# Quercetin dioxygenase-like cupin from *Granulicella*: what an antibody Fv needs at this surface

The binder covers a face of the target where short loops and strand edges meet a small helix near the C-terminal end. The patch is mixed: acidic and basic side chains stand close to prolines, a histidine and exposed backbone. The target is a quercetin dioxygenase-like cupin family protein from *Granulicella*, and the binder is an antibody Fv with a heavy chain (HC) and a light chain (LC). Residues are numbered sequentially along each chain.

Target sequence: MSSSTAHHTSWAELPVEQLDSLLTRQFVTGSQVMLARLELKKGSTGPRHVHPNEQISYLAVGAMRFSIGEEGSAEERIVRAGDVLVIPGNLPHTAEAIEDTVIFDIFAPPRTEWLGRNNG

Starting Fv, the first reference: VH: QVQLVESGGGLVKPGGSLRLSCAASGFTFRLYYMTWIRQAPGQGLEWVSYISARGEETYYADSVKGRFTISRDNAKNSLFLQMNSLRVEDTAVYYCARGYDIPFFDVWGQGTTVTVSS VL: DIQMTQSPSSLSASVGDRVTITCRASQSIYTNVNWYQQKPGKAPKLLIYAASYLKSGVPSRFSGSGSGTDFTLTISSLQPEDFATYYCQQGYDYTRITFGQGTRLEIK

Folding the sequences together gives this model.
Amino acid sequence: MSSSTAHHTSWAELPVEQLDSLLTRQFVTGSQVMLARLELKKGSTGPRHVHPNEQISYLAVGAMRFSIGEEGSAEERIVRAGDVLVIPGNLPHTAEAIEDTVIFDIFAPPRTEWLGRNNG
Amino acid sequence: QVQLVESGGGLVKPGGSLRLSCAASGFTFRLYYMTWIRQAPGQGLEWVSYISARGEETYYADSVKGRFTISRDNAKNSLFLQMNSLRVEDTAVYYCARGYDIPFFDVWGQGTTVTVSS
Amino acid sequence: DIQMTQSPSSLSASVGDRVTITCRASQSIYTNVNWYQQKPGKAPKLLIYAASYLKSGVPSRFSGSGSGTDFTLTISSLQPEDFATYYCQQGYDYTRITFGQGTRLEIK
């Protein structure tokens, strides 16, 4: 089965999705975990996310302002290069790039709706 | 609280135009994807269109491509659907709904009725 | 287009019964299915997203399961207020979102 074979690639080889004028995304996935690399220009504000996948974010370059939790009671947090943030599944969140940013997101289980988006 | 209110429905002849509006309140509108979903009399739900939070990404059902245009005004917390070249089969209740980059729809308006007939 | 076929198209059950409604996708969609309840004259309400995750405020008697092509909505102990039409919806191909044709549930 293809899932039992190691797969070696690089960010340079992976497709780049331009999600909007300020945001690009690349990802690679296994059967149980997904790794994504996002590049954000300063001022990029993501939509409000709610997903069952647990998320670990590693901020490699720049800084982001996260808003975590339900509207009206959300905690704001500045996440900077070198920081790691763990967001439990189903916890609403959004984030704005306050600098040009490179962030890596790990999801378990994988964000399989992203596979459908790439098909379109 | 969180509310979506559609307006702009009515009776129109085939080939005519209507513009639907959806007024949002009680949440930070600019952070959400928005969608239109319709339901013809006695029929099931049919997705029509969605628009990303910043408005840069739009998608349409094949049945409405080229005739309908989704748009939003984040300063006015408003979603719109411009419907041109209307056909009898566009007769339906039109709902606006709040969505996410994962396309599930957690808040719906009450709907506005569009009737296309001679 | 990904077709979503619901079964049965309608059913009747008694209060307290366990009810199961199925939805089959025409291709694998992993867990990208959502379930809605609609009462006559009302807008639909989201019950379950991502196949099995209950929306906040939805009674725990509702549950969802499945992956790939076959999905199930279960009501473990039917209540009088559960009379409604139920829809599944795929969110895998967001460029062509589709709903199942609906299942009408009547309570005896």

HC CDR1 and CDR2 of this Fv lie over target residues D20, S21, P47, R48 and E71. HC CDR3 reaches V50, H51 and R111, and the light chain covers P52, N90 and the helix from T112 to L115. Each round tries substitutions on the current reference.

Structures and rankings here are both computed: every verdict on binding is a prediction drawn from a score of the modelled interface, not a measurement.

## Round 1: HC R54K, HC E56V, LC Y30F

This round combines R to K at position 54 and E to V at position 56, both in HC CDR2, with Y to F at position 30 in LC CDR1. In the reference, R54 forms a salt bridge with target D20 and lies against L22. E56 sits near D20, a like charge, but hydrogen-bonds to S21 through both its side chain and its backbone. LC Y30 rests on T112 and L115.

The variant ranks far lower, and the reference stands. The model finds no placement it trusts, so no new contacts can be read. One likely factor is that V56 cannot replace the polar side-chain bond to S21.

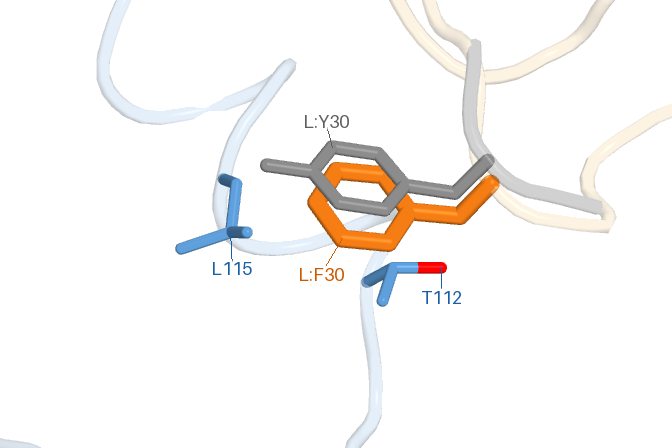
LC Y30F beside target T112 and L115, laid onto the earlier design's pose, with the old side chain gray, the new one orange and the target blue. Only one of the repeated predictions is pictured each time, with dashes for its possible hydrogen bonds; the discussion ignores those that don't recur across predictions.

## Round 2: HC Y33V, HC E57K

Y to V at position 33 (CDR1) changes a ring that lies against target P47. E to K at position 57 (CDR2) changes a residue in a salt bridge with R117.

The pair is a better predicted binder, and both substitutions carry forward. V33 only grazes P47, while K57 hydrogen-bonds to the backbone of Q18 and lies along L19. The new K57 contacts may outweigh the lost salt bridge, though the round cannot separate the two changes.

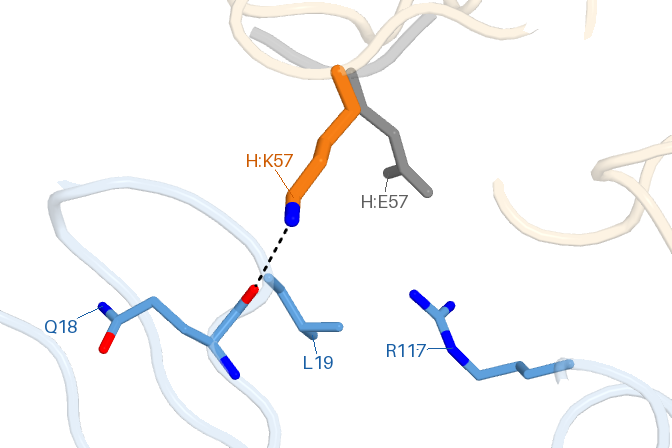
HC E57K with target Q18, L19 and R117.

## Round 3: HC L31F, HC E56P, LC Y92H

L31 in HC CDR1 shares a backbone-to-backbone hydrogen bond with target R48 and touches T94; here it becomes F. E56, with its bonds to S21, becomes P. In LC CDR3, Y92 covers T112, L115 and G116, and becomes H.

Affinity is expected to fall by a large margin, so the reference is unchanged. The modelled pose is too uncertain to show what the new residues touch. Proline has neither the acid group nor a free backbone NH, which plausibly hurts at 56.

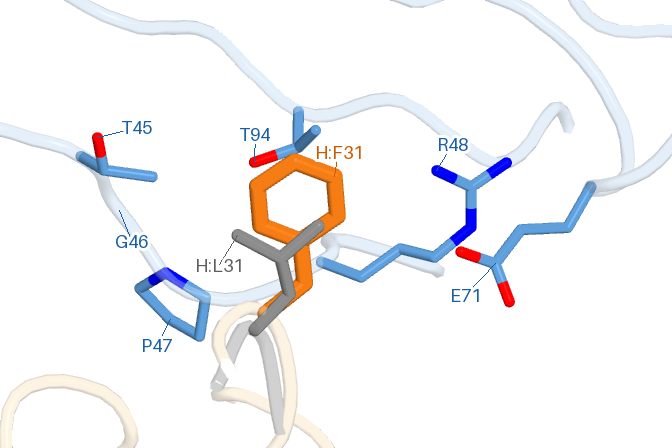
HC L31F with target T45, G46, P47, R48, E71 and T94.

## Round 4: HC R98K, HC I102L, LC Y53L

Two substitutions fall in HC CDR3: R to K at position 98, which makes only slight contact with target E71, and I to L at position 102, which lies against H51 and E113. The third is Y to L at position 53 in LC CDR2, over P52 and N90.

This combination is a far poorer predicted binder and is not kept. K98 has no lasting contact, L102 keeps E113 but loses H51, and L53 still covers P52 and N90. Nearby, D101 loses its backbone bond with R48. The altered fit of L102 may contribute, but these contacts do not fully explain so large a drop.

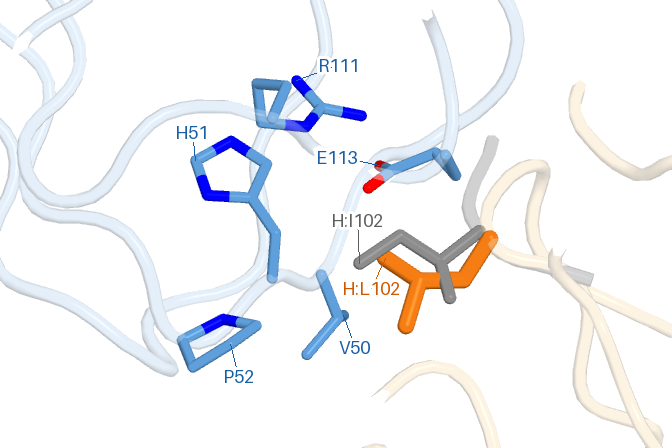
HC I102L with target V50, H51, P52, R111 and E113.

## Round 5: HC E56K, HC D101S, LC D93G

E56 becomes K, reversing the charge beside target D20. D101 in HC CDR3 becomes S; the aspartate forms a salt bridge with R111, and hydrogen bonds with H49 and with the backbones of R48 and V50. In LC CDR3, D93, which lightly touches R117 and its neighbors, becomes G.

The variant ranks far below the reference, which stays in place. No reliable pose emerges. S101 has no charge to pair with R111, a probable part of the loss.

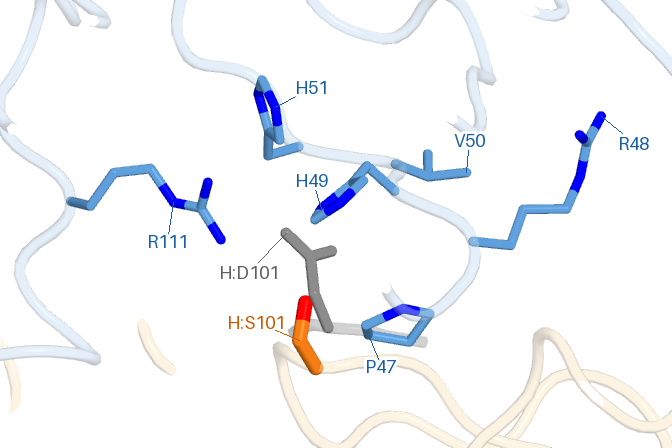
HC D101S with target P47, R48, H49, V50, H51 and R111, laid onto the earlier design's pose.

## Round 6: HC T28H, HC E56S, LC N32T

T28 in HC CDR1 hydrogen-bonds to target E71 through side chain and backbone, and becomes H. E56 becomes S. N32 in LC CDR1 bonds to T112 and lies against E113, and becomes T.

A large reduction in affinity is expected, and the reference is retained. Again the model is unsure where the variant sits. S56 is polar but short, so it may fail to reach S21 as E56 does.

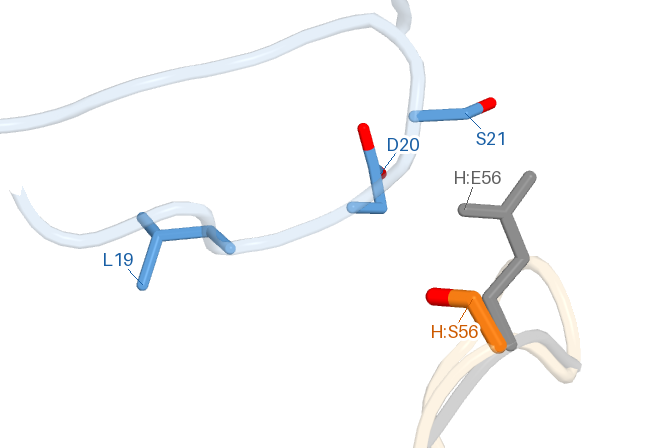
HC E56S with target L19, D20 and S21, laid onto the earlier design's pose.

## Round 7: HC E56D, LC Y49K

E to D at position 56 keeps the negative charge but shortens the side chain. Y to K at position 49, a light-chain framework position, replaces a ring that lies against target V50 and N90 and hydrogen-bonds to N90.

The result ranks far lower, leaving the reference as it was. With no dependable pose, the contacts cannot settle the cause. The shorter reach of D56 and the lost ring at 49 are both plausible contributors.

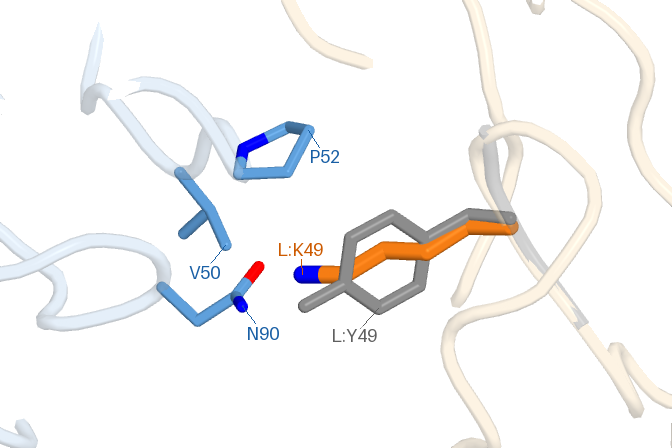
LC Y49K with target V50, P52 and N90, laid onto the earlier design's pose.

## Round 8: LC Y30R, LC Y92L

Both substitutions face the target's C-terminal helix. Y30 rests on T112 and L115 and becomes R; Y92 covers T112, L115 and G116 and becomes L.

Together they make a far poorer predicted binder, and neither is adopted. R30 still lies against T112 and L115, but L92 leaves that surface and only brushes E113 and R117. Losing the broad aromatic face at 92 is a likely factor.

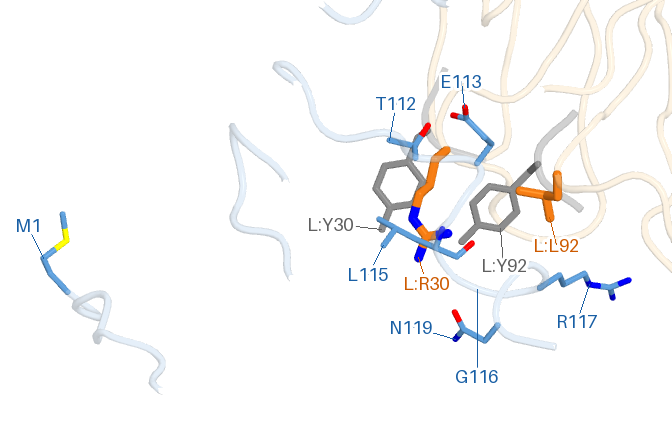
LC Y92L and LC Y30R with target M1, T112, E113, L115, G116, R117 and N119.

## Round 9: HC D101S, LC Y49G, LC Y94P

D101S returns with different partners. Y49, bonded to target N90, becomes G. Y94 in LC CDR3, which hydrogen-bonds to R117 and lies against it, becomes P.

The variant drops far down the ranking, and the reference holds. The whole pose shifts. S101 keeps the backbone bond with R48 and touches P47 and H49, but the salt bridge with R111 is gone; G49 and P94 have no stable contact. Missing charge at 101 and missing rings on the light chain would both fit the result.

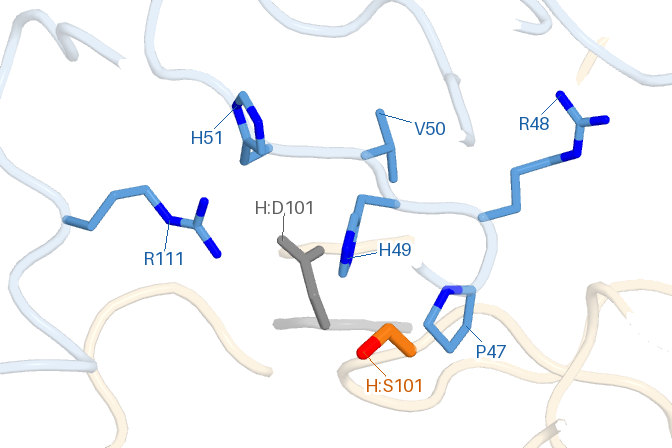
HC D101S with target P47, R48, H49, V50, H51 and R111.

## Round 10: HC F104M, LC Y92F, LC R96P

F104 in HC CDR3 lies against target V50 and becomes M. Y92 becomes F, losing only its hydroxyl. R96 in LC CDR3 has no lasting contact and becomes P.

This version is expected to enhance affinity, and all three substitutions join the reference. M104 still covers V50, F92 keeps T112, L115 and G116, and P96 just grazes R117. Elsewhere, LC D1 gains a salt bridge with R117. At 92, the ring seems to matter more than the hydroxyl, although the gain belongs to the set.

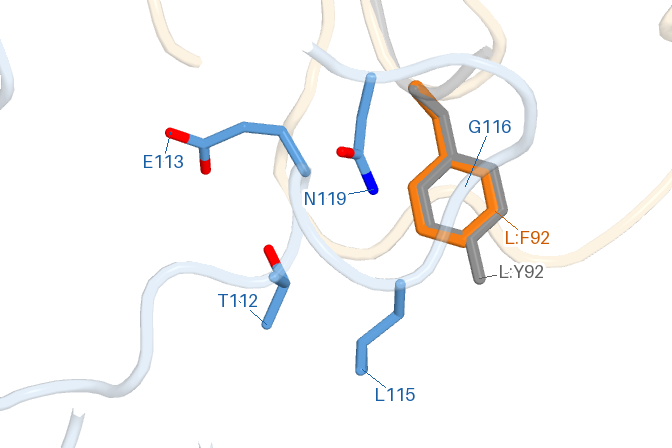
LC Y92F with target T112, E113, L115, G116 and N119.

## Round 11: HC R30M, LC D93Y

R30 in HC CDR1 only skims target T45 and becomes M. D93, now in a salt bridge with R117 and bonded to its backbone, becomes Y.

The two designs rank about level, so the reference is kept. M30 skims T45 just as R30 does. Y93 gives up the salt bridge but lies against G116 and R117, which may roughly offset the loss.

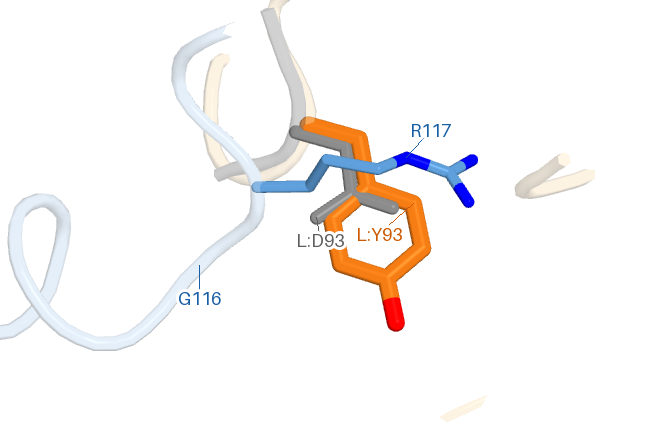
LC D93Y with target G116 and R117.

## Round 12: HC Y50R, HC D101E, LC Y94W

Y50 in HC CDR2 makes faint contact with target N118 and G120, and becomes R. D101, paired with R111, becomes E, one carbon longer with the same charge. Y94, which shares a backbone bond with R117 and lies against N118 and N119, becomes W.

The trio ranks higher and becomes the reference. R50 hydrogen-bonds to the backbone of N118. E101 keeps the salt bridge with R111 and adds a hydrogen bond to W114, despite a like charge at E113. W94 reaches E113 and N118. The longer acid at 101 may help, but credit is shared.

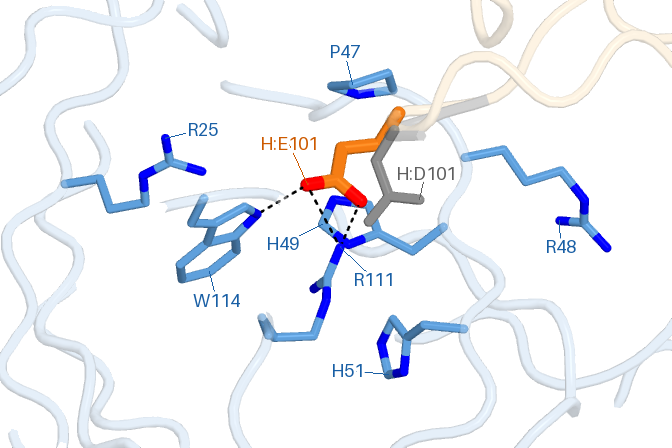
HC D101E with target R25, P47, R48, H49, H51, R111 and W114.

## Round 13: HC F27Y, HC T28H, HC Y59L

F27 in HC CDR1 lightly touches target E71 and becomes Y. Its neighbor T28, bonded to E71, becomes H. Y59 in HC CDR2 lightly touches G120 and becomes L.

The variant is a poorer predicted binder, and the reference remains. Y27 changes little. H28 keeps a side-chain bond to E71 and lies against it, but loses the backbone bond; L59 makes no lasting contact. R50 and K57 also lose their bonds to N118 and Q18. These scattered losses fit the lower rank without identifying one cause.

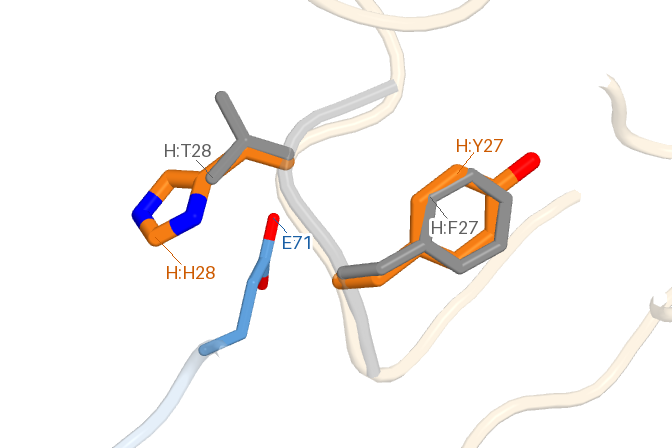
HC T28H and HC F27Y with target E71.

## Round 14: HC L31T, HC Y100W, HC E101L

L31, against target T94 and bonded to R48, becomes T. Y100 in HC CDR3 lies against R48 and V50, and becomes W. E101, with its salt bridge to R111, becomes L.

Predicted affinity falls sharply, and nothing is carried forward. The model gives no trustworthy pose. L101 cannot form a salt bridge with R111, a reasonable partial explanation.

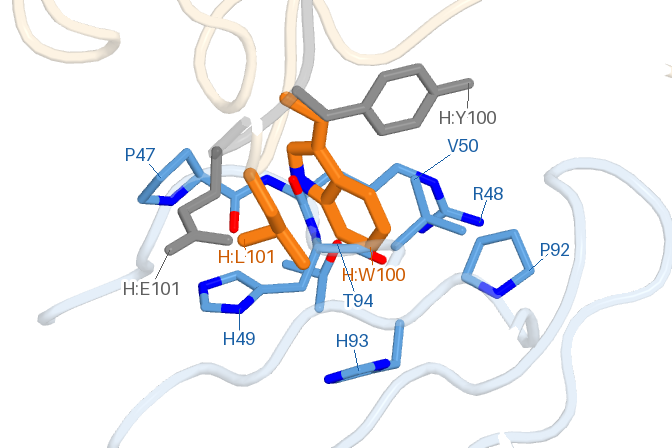
HC E101L and HC Y100W with target P47, R48, H49, V50, P92, H93 and T94, laid onto the earlier design's pose.

## Round 15: HC E56M, LC Y30H, LC W94L

E56, still bonded to target S21, becomes M. Y30, on T112 and L115, becomes H. W94, against E113 and N118, becomes L.

The outcome is a far lower rank, with the reference unchanged. M56 touches D20 but loses the S21 bonds, H30 keeps only T112, and L94 keeps its backbone bond with R117 while losing E113. Nonpolar M56 cannot replace the acid's hydrogen bonding, a likely contributor.

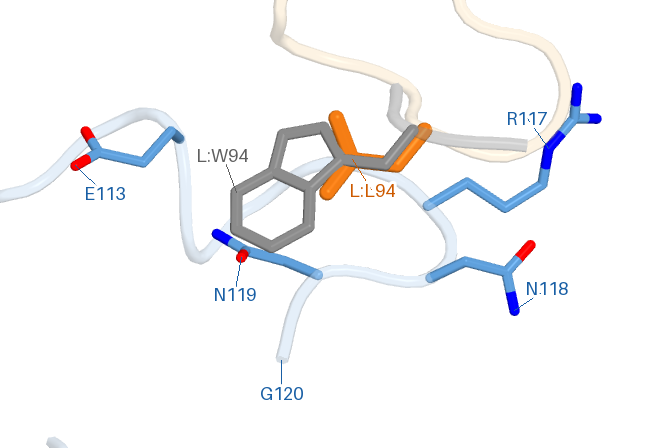
LC W94L with target E113, R117, N118, N119 and G120.

## The resulting design

The best-ranked design is the reference set in round 12, predicted to bind far better than the start. It carries HC Y33V, Y50R, E57K, D101E and F104M, with LC Y92F, Y94W and R96P.

Final Fv: VH: QVQLVESGGGLVKPGGSLRLSCAASGFTFRLYVMTWIRQAPGQGLEWVSRISARGEKTYYADSVKGRFTISRDNAKNSLFLQMNSLRVEDTAVYYCARGYEIPMFDVWGQGTTVTVSS VL: DIQMTQSPSSLSASVGDRVTITCRASQSIYTNVNWYQQKPGKAPKLLIYAASYLKSGVPSRFSGSGSGTDFTLTISSLQPEDFATYYCQQGFDWTPITFGQGTRLEIK

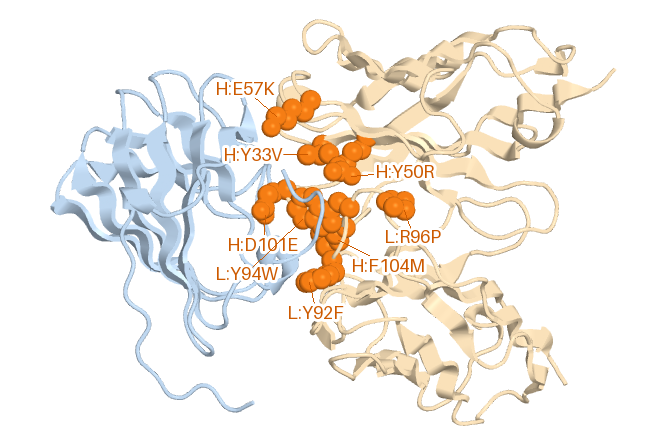
The whole final complex, with the target pale blue, the binder pale orange and the side chains that differ from the start as orange spheres.

## What this target wants from a binder

The predictions favor an acid at HC 101, facing R111. Aspartate and glutamate both serve in reference designs, while serine and leucine appear only in variants that rank far lower. At HC 56 they favor keeping glutamate, which bonds to S21 despite the nearby D20. Shorter, nonpolar and positively charged replacements all accompany large drops, though never alone.

On the light chain, the helix around T112 and L115 suits an aromatic face at 92: Y and F hold it, while H and L coincide with large losses. Tyrosine is the safer choice at 30 and 49, and a large ring, Y or W, at 94.

Lysine at HC 57 and arginine at HC 50 can reach exposed backbone at Q18 and N118, but both arrived with other changes. Keeping T28 near E71 and L31 near R48 and T94 is prudent, since their replacements all sit in lower-ranked sets. LC 93 looks more tolerant of a tyrosine, at least alongside HC R30M. Above all, the predictions advise against removing the charge opposite R111, the S21 bonds, or the rings over the helix.